Interviewer: The binder covers a patch of strands and loops on the small subunit of nitrite reductase [NAD(P)H] from Pseudomonadota.

The target is: MSVTPSEWIAVCELGDIPPLGARVVTRPAGAPIALFRTASDTVFALLDRCPHKGGPLSQGIVHGEQVACPLHGFNIAFESGRALPPDDGCATVFRVKREGDAVLLDRAEFATLGVDAAPQPVAFVAPGAAA

The starting 91-residue minibinder is: QNSFFYHSSRYRKIFRKAKSEDDFAVLIAELIRFLGYQDEDLNEEFFREYRRYRRQGYSYKEIFEKLLDLLAKDRELLEAFFSYIEENVLQ

Modelled complex:
């Protein structure tokens, strides 16, 4: 008897994402996915890589429905993944939904989307973070 | 710590208008963006301090206050930031 996997994969609960903040979801392959929680508890998902110089968007500043990139403060709109004017660039957007407190990602995107992205710059790895 | 700038009229105007944590998140984001126009090293320093305060559990209001204290060590830069905020964030 076979079981068909759901099109969606549960990756965390809403409570695992700080309000006006982010949580990193690691994958077997590729750059991590950043989950963002707005003031209204809406969850968005972007590749954890700023389009400008690859900085980790998860360390950016969540405000409204956008995140300010840590390298140069580029504002990336969550819905489109696009940098707001006058900046340019586009972050990879992942489909995300909530079922109650569960936060779910599209299974196919989790497996394949953005898996060939360049590594994050070393400057954003906290010194001594490896305990 | 010298809190002289917390009592200026420009400082008070910001805190009269900003109320929610989202409002203060906007102000922090604009401070980081403003510093990116001025000095890349200073931008990186302020962003490191922001991350440190977030890990320590400070509210966005408290973080903005602490970052303003840091900025106030350069009075000319602080006044430029107030002008930037007044033109681009406050009406």
């Amino acid at each position: 008897m076979s079981v068909t996997p759901s099109e969606w994969i549960a990756v965390c609960e809403l409570g695992d994402i700080p309000p006006l903040g982010a949580r990193v979801v690691t994958r077997p392959a590729g750059a991590p996915i950043a989950l963002f929680r707005t003031a209204s508890d809406t969850v968005f998902a972007l590749l954890d890589r700023c389009p400008h110089k690859g900085g980790p968007l998860s360390q950016g500043i969540v405000h409204g429905e956008q995140v300010a990139c840590p390298l140069h403060g580029f504002n990336i709109a969550f819905e489109s993944g696009r940098a707001l004017p006058p900046d340019d660039g586009c972050a990879t957007v992942f489909r995300v939904k909530r079922e109650g407190d569960a936060v779910l990602l599209d299974r196919a995107e989790f497996a394949t989307l953005g898996v060939d992205a360049a590594p994050q710059p070393v400057a954003f790895v906290a010194p001594g973070a490896a305990a | 710590q010298n809190s002289f700038f917390y009592h200026s009229s420009r400082y008070r105007k910001i805190f009269r208008k900003a109320k929610s944590e989202d409002d203060f998140a906007v102000l922090i984001a604009e401070l980081i963006r403003f510093l990116g126009y001025q000095d890349e090293d200073l931008n990186e320093e302020f962003f490191r301090e922001y991350r440190r305060y977030r890990r320590q559990g400070y509210s966005y209001k408290e973080i903005f206050e602490k970052l303003l204290d840091l900025l106030a060590k350069d009075r000319e830069l602080l006044e430029a930031f107030f002008s930037y905020i007044e033109e681009n964030v406050l009406q």

How do they meet?

Designer: The binder's second and third helices gather around target Ile61, with His63 and Pro70 nearby and Leu20 and Asp87 toward the edges. All structures and outcomes here are computed predictions, unverified by measurement.

Interviewer: Take Arg33Gln + Phe47Gln + Tyr50Trp. Arg33 bonds to target Gly73 and Asp87, Phe47 covers target Gln59 through Ile61 and Pro70, and Tyr50 touches Ile61. Does predicted binding strengthen or weaken?

Designer: It weakens. Trp50 touches target Gly60 and Ile61, but the salt bridge disappears and Gln47 holds only Pro70. A polar residue there probably covers the hydrophobic patch poorly, though the changes aren't separated.

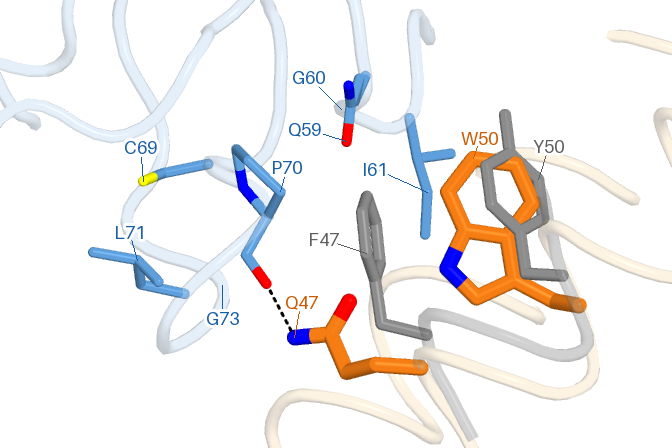
Phe47Gln + Tyr50Trp near target Ile61 and Pro70, with old side chains gray, new ones orange and target residues blue. Only one of the repeated predictions is pictured each time, with dashes for its possible hydrogen bonds; the text counts only contacts that most of the models share.

Interviewer: In Asp22Glu + Asn43Ile + Arg51His, the original residues respectively bond to the target's Gly64 backbone, graze Leu71 and bond to Gln59. Is the combination beneficial?

Designer: No, it is predicted to be highly detrimental. No reliable pose emerges, so I can't trace the cause.

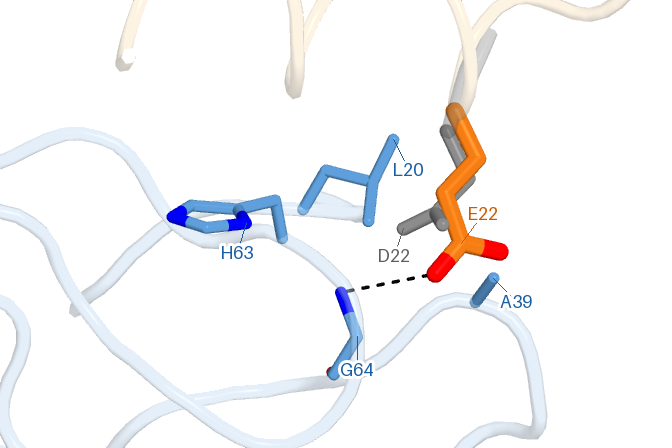
Asp22Glu near target Leu20, Ala39, His63 and Gly64.

Interviewer: Glu21 only brushes target Leu20. After Glu21Trp + Arg33Tyr + Phe47Ala, does the binder attach better?

Designer: No, far less well in the prediction, with its placement uncertain. Alanine would remove most of Phe47's hydrophobic surface, which may contribute.

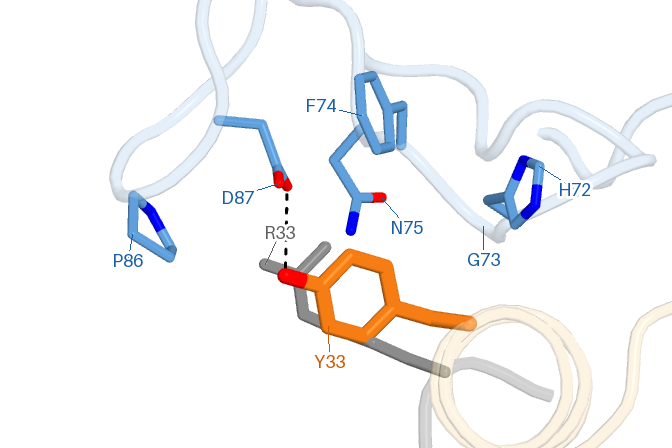
Arg33Tyr near target Gly73, Asn75 and Asp87.

Interviewer: Asn43Val + Phe47Leu + Arg51Val alters the third helix where it faces target Leu71, Pro70 and Gln59. Where does it land against the working design, still the starting sequence?

Designer: Far below it, as computed. With no dependable arrangement to inspect, no single change can be blamed.

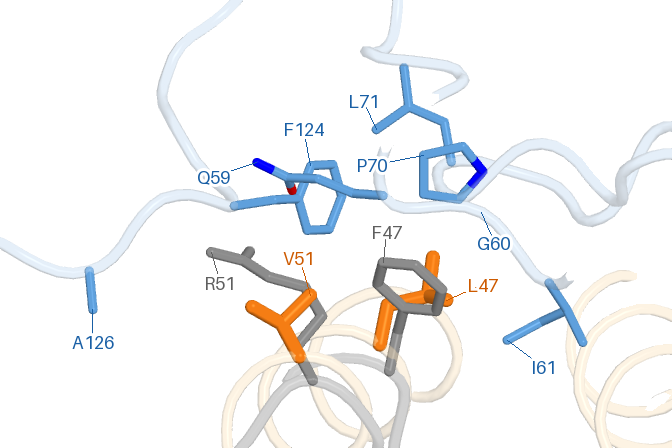
Phe47Leu + Arg51Val near target Gln59, Ile61 and Pro70.

Interviewer: Would you expect Tyr50Asp, replacing the ring against target Ile61, to loosen the hold?

Designer: Yes, I expect it to loosen greatly. Asp50 hardly reaches Ile61, and binder Ile32 and Phe47 lose that contact too. A short, charged side chain seems a poor neighbor for this hydrophobic center.

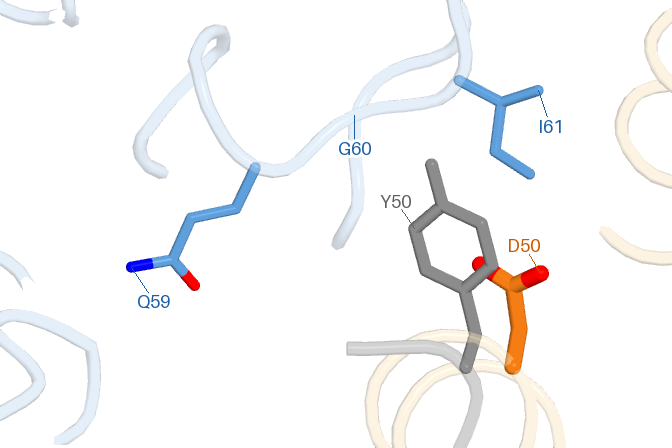
Tyr50Asp beside target Gln59, Gly60 and Ile61.

Interviewer: Arg51 lies against target Gln59 and hydrogen-bonds to it. Is Arg51Glu a gain-of-affinity change?

Designer: No, predicted affinity falls sharply. Glu51 only skims Gln59. Lost packing, the negative charge or both could be responsible.

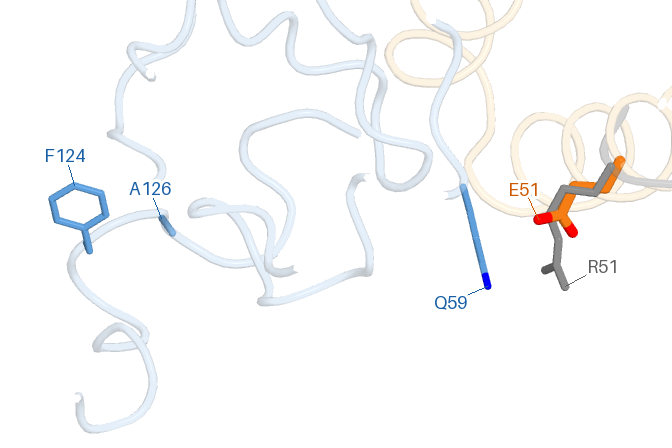
Arg51Glu near target Gln59, Phe124 and Ala126.

Interviewer: Consider Val26Thr + Ala29Gln + Glu40Arg + Arg51Asn. Val26 and Ala29 meet target His63, Ala29 also meets Ile61, Glu40 grazes His72 and Arg51 holds Gln59. Stronger or weaker?

Designer: Predicted to be much weaker, without a trustworthy pose. Glutamine might crowd the space alanine occupies, but that is a guess among four changes.

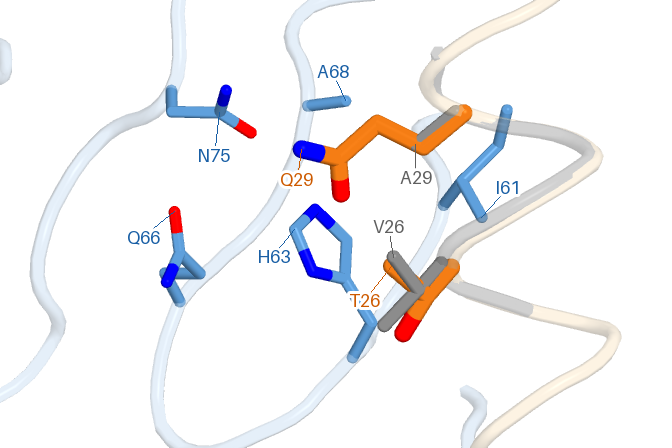
Ala29Gln + Val26Thr near target Ile61 and His63, with the variant laid onto the earlier design's pose.

Interviewer: Ala25 sits against target His63. Is Ala25Tyr + Asn43Trp + Tyr50Phe + Arg51Asn, which also alters contacts with target Leu71, Ile61 and Gln59, beneficial?

Designer: No, it is detrimental in the prediction, and the binder docks differently. Tyr25 now lies by target Ile61 and Pro70, and Trp43 by Leu20 and His63. The added rings may not fit the original arrangement.

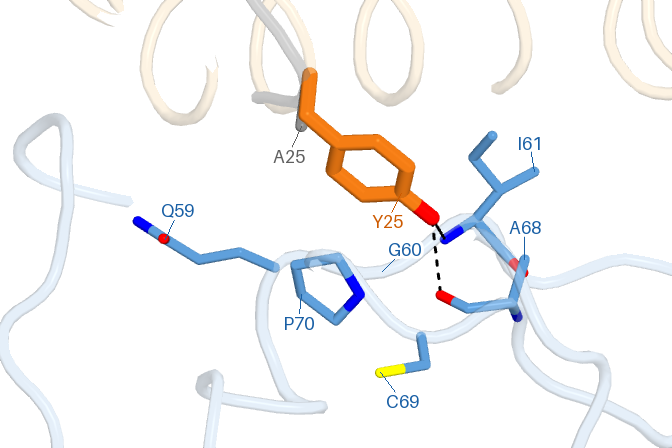
Ala25Tyr near target Ile61, Ala68 and Pro70, with the old binder laid onto the new pose.

Interviewer: Arg33Lys changes only the residue bonded to target Gly73 and Asp87. Does the binder attach better?

Designer: No, predicted attachment is about as before. Lys33 makes neither bond, while binder Ile28 reaches target Ile61 and binder Glu40 pairs with target Lys53. Either those compensate or the arginine's bonds matter little.

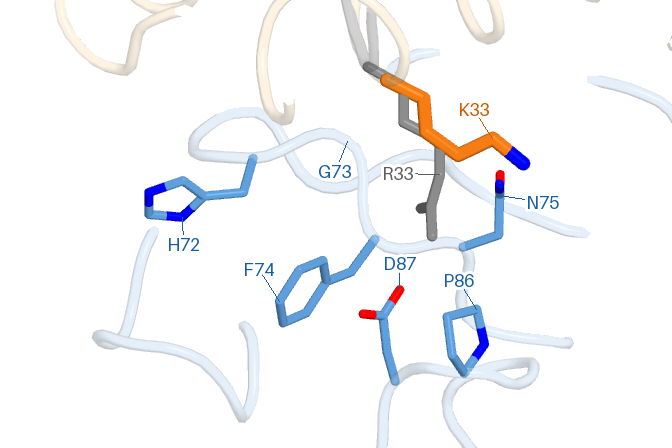
Arg33Lys near target Gly73, Asn75 and Asp87.

Interviewer: Where does Glu21Leu land, given that the glutamate scarcely meets target Leu20?

Designer: Far below the working design in the prediction. Leu21 does settle against Leu20, while binder Asp22 loses that contact. The contacts don't explain so large a drop.

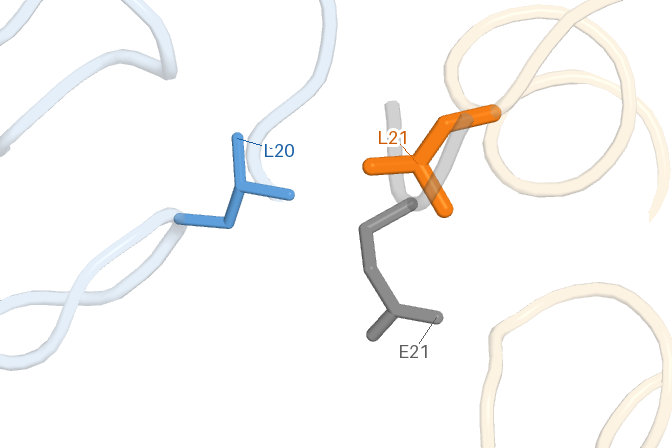
Glu21Leu beside target Leu20.

Interviewer: Ala25Phe + Phe47Glu + Tyr50Ile + Arg54Leu replaces contacts with target His63, Pro70, Ile61 and the Leu20 backbone. Would you expect a looser hold?

Designer: Yes, I expect a far looser one, and no convincing complex forms. Bulk at 25 and charge at 47 are both plausible causes.

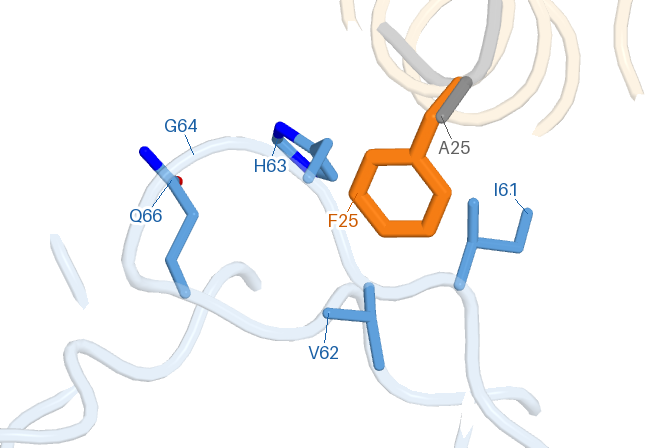
Ala25Phe near target Ile61 and His63, with the variant laid onto the earlier design's pose.

Interviewer: Phe47 spans target Gln59, Gly60, Ile61 and Pro70. Does Phe47Leu alone gain affinity?

Designer: No, it reduces predicted affinity. Leu47 keeps only Pro70, and new hydrogen bonds elsewhere don't make up the difference. Being hydrophobic is apparently insufficient without reaching Ile61.

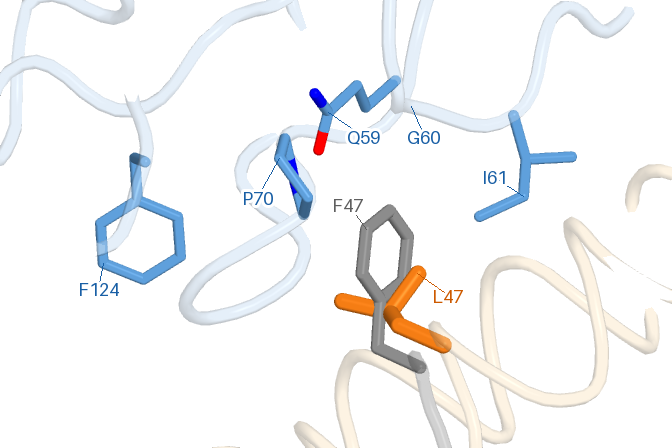
Phe47Leu near target Ile61 and Pro70.

Interviewer: Is Ala25Leu, at the contact with target His63, predicted to strengthen or weaken binding?

Designer: To weaken it greatly, leaving the pose unresolved. Along with the designs carrying tyrosine or phenylalanine there, this suggests little room between helix and target.

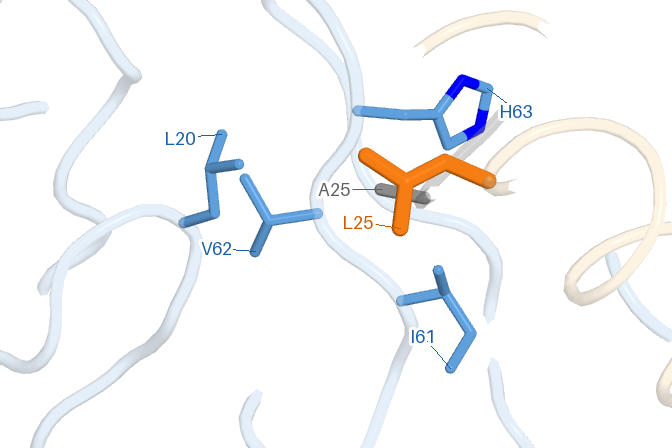
Ala25Leu near target Ile61, Val62 and His63.

Interviewer: Can Phe47Met, again replacing the ring over target Ile61 and Pro70, be regarded as beneficial?

Designer: Yes, it is predicted to be beneficial and becomes the working design. Met47 touches both residues, while binder Ile28 gains Ile61 and binder Ile32 gains Pro70, although Ala29 loses its contacts. The flexible, unbranched chain probably spans what leucine cannot and lets its neighbors settle.

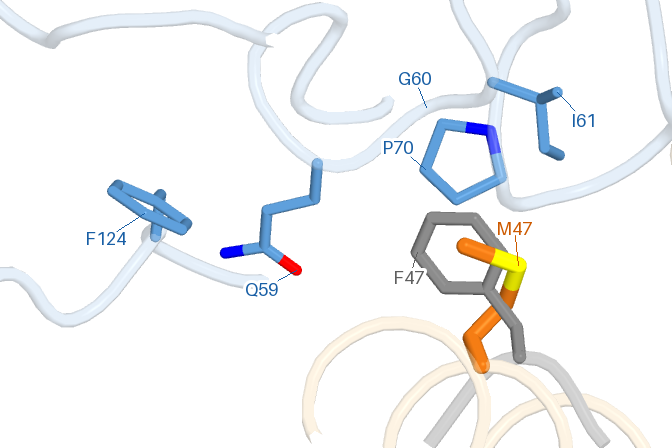
Phe47Met near target Ile61 and Pro70.

Interviewer: Now Ser3Ala + Gly36Arg + Tyr60His. Ser3 has no lasting contact, Gly36's backbone bonds to target His72, and Tyr60 engages target Leu20, Ile61 and Val62. Does the binder attach better?

Designer: Yes, it is predicted to, and all three changes carry forward. Arg36 lies against target His72 and Phe74 and forms a salt bridge with Asp87. His60 keeps only Leu20, and Ala3 stays clear. Arginine's reach and charge are a plausible explanation, though its effect isn't isolated.

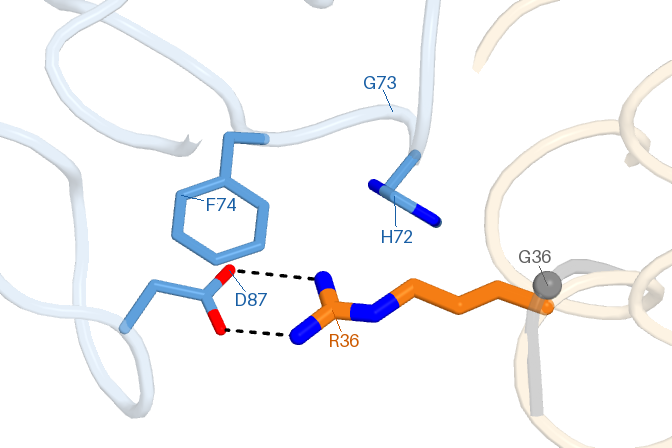
Gly36Arg near target His72, Phe74 and Asp87, with the old binder laid onto the new pose.

Interviewer: Arg33 now only skirts target Asn75, Pro85 and Pro86. Where does Arg33Phe land?

Designer: On par with the working design, as computed, so it isn't kept. Phe33 rests on Pro86. With binder Arg36 serving target Asp87, position 33 appears tolerant.

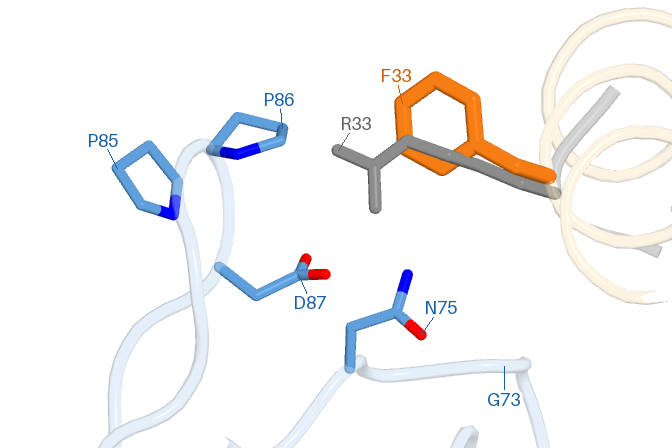
Arg33Phe near target Pro85, Pro86 and Asp87.

Interviewer: In Val26Ser + Arg36Lys + Tyr37Phe + Arg51Leu, the old residues respectively touch target His63, pair with Asp87, graze Pro86 and lean on Gln59. Would you expect the hold to loosen?

Designer: No, the predicted hold is about unchanged, and the working design stays. Ser26 hydrogen-bonds to His63, Lys36 preserves the salt bridge, Phe37 makes no regular contact and Leu51 still meets Gln59. Position 51 seems not to require a positive charge.

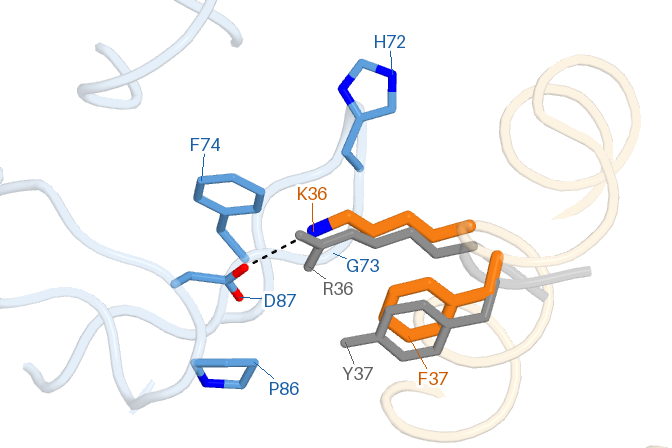
Arg36Lys + Tyr37Phe near target Phe74, Pro86 and Asp87.

Interviewer: Asp22 touches target Ala39 and bonds to the Gly64 backbone. Is Asp22Ser a gain-of-affinity change?

Designer: No, predicted affinity drops. The hydrogen bond goes, and binder Val26 loses target His63. Serine is probably too short to anchor this end of the helix.

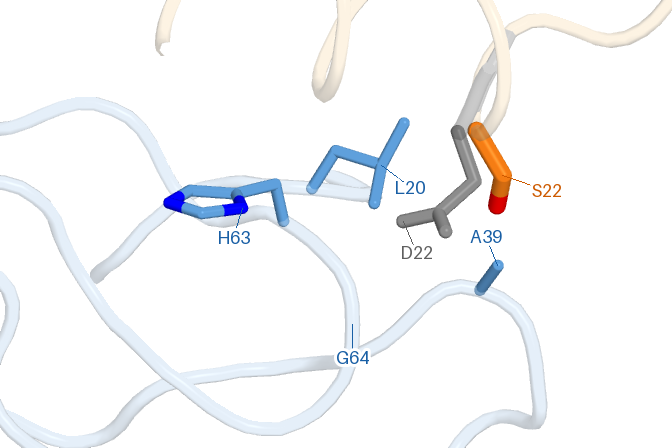
Asp22Ser near target Ala39, His63 and Gly64.

Interviewer: Take Arg10Thr + Val26Lys + Ile32Met + Arg51Val. Arg10 has no stable contact, while the others touch target His63, Ile61 and Gln59 respectively. Stronger or weaker?

Designer: Predicted to be stronger, so all four are kept. Thr10 remains uninvolved, and Lys26 and Met32 preserve their contacts. Val51 retains Gln59 and adds Phe124 and Val125 in the target's tail, while binder Met47 and Arg48 also engage Phe124. A compact hydrophobic residue may make room for that tail. But Arg51Val also appears in an earlier combination that fares much worse, so the credit stays with the group.

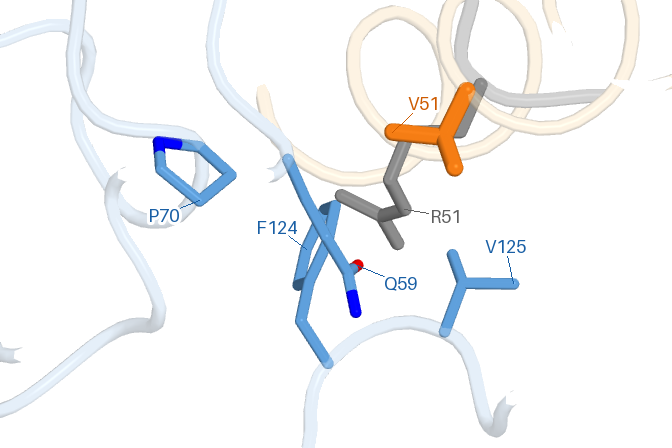
Arg51Val near target Gln59, Phe124 and Val125.

Interviewer: Which design is best overall?

Designer: That one, predicted to be far better than the start, with a confidently modelled interface. It carries Ser3Ala + Arg10Thr + Val26Lys + Ile32Met + Gly36Arg + Phe47Met + Arg51Val + Tyr60His.

Its sequence is: QNAFFYHSSTYRKIFRKAKSEDDFAKLIAELMRFLRYQDEDLNEEFMREYVRYRRQGYSHKEIFEKLLDLLAKDRELLEAFFSYIEENVLQ

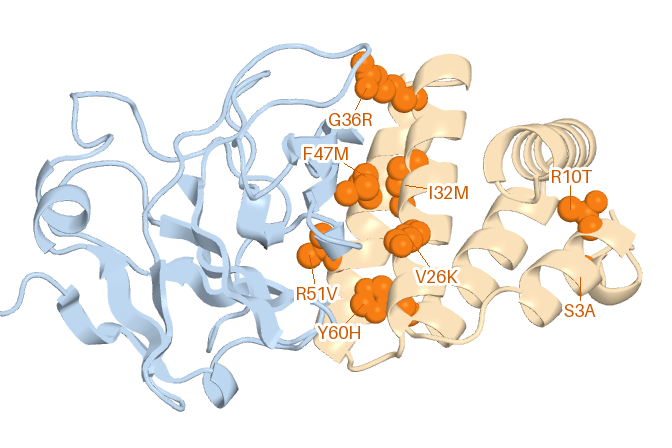
The final complex, with the target pale blue, the binder pale orange and side chains that differ from the start as orange spheres.

Interviewer: What does this target want from a binder?

Designer: The predictions favor a hydrophobic cluster around target Ile61, built from binder Ile28, Ala29, Met32, Met47 and Tyr50, with flexible Met47 also reaching Pro70. They favor a small residue at 25 against target His63, and Asp22 bonding to the Gly64 backbone.

At the edges, the best designs have a long, positive side chain at 36 for target Asp87, and binder Arg54 bonding to the backbone around target Leu20. The very best also catches the target's tail with binder Val51 and Arg48. Positions 26 and 33 look forgiving.

The predictions argue against bulk at 25, aspartate at 50, glutamate at 51, serine at 22 and leucine at 21 or 47. Polar or tiny residues at 47 also look unfavorable, though they appear only in combinations.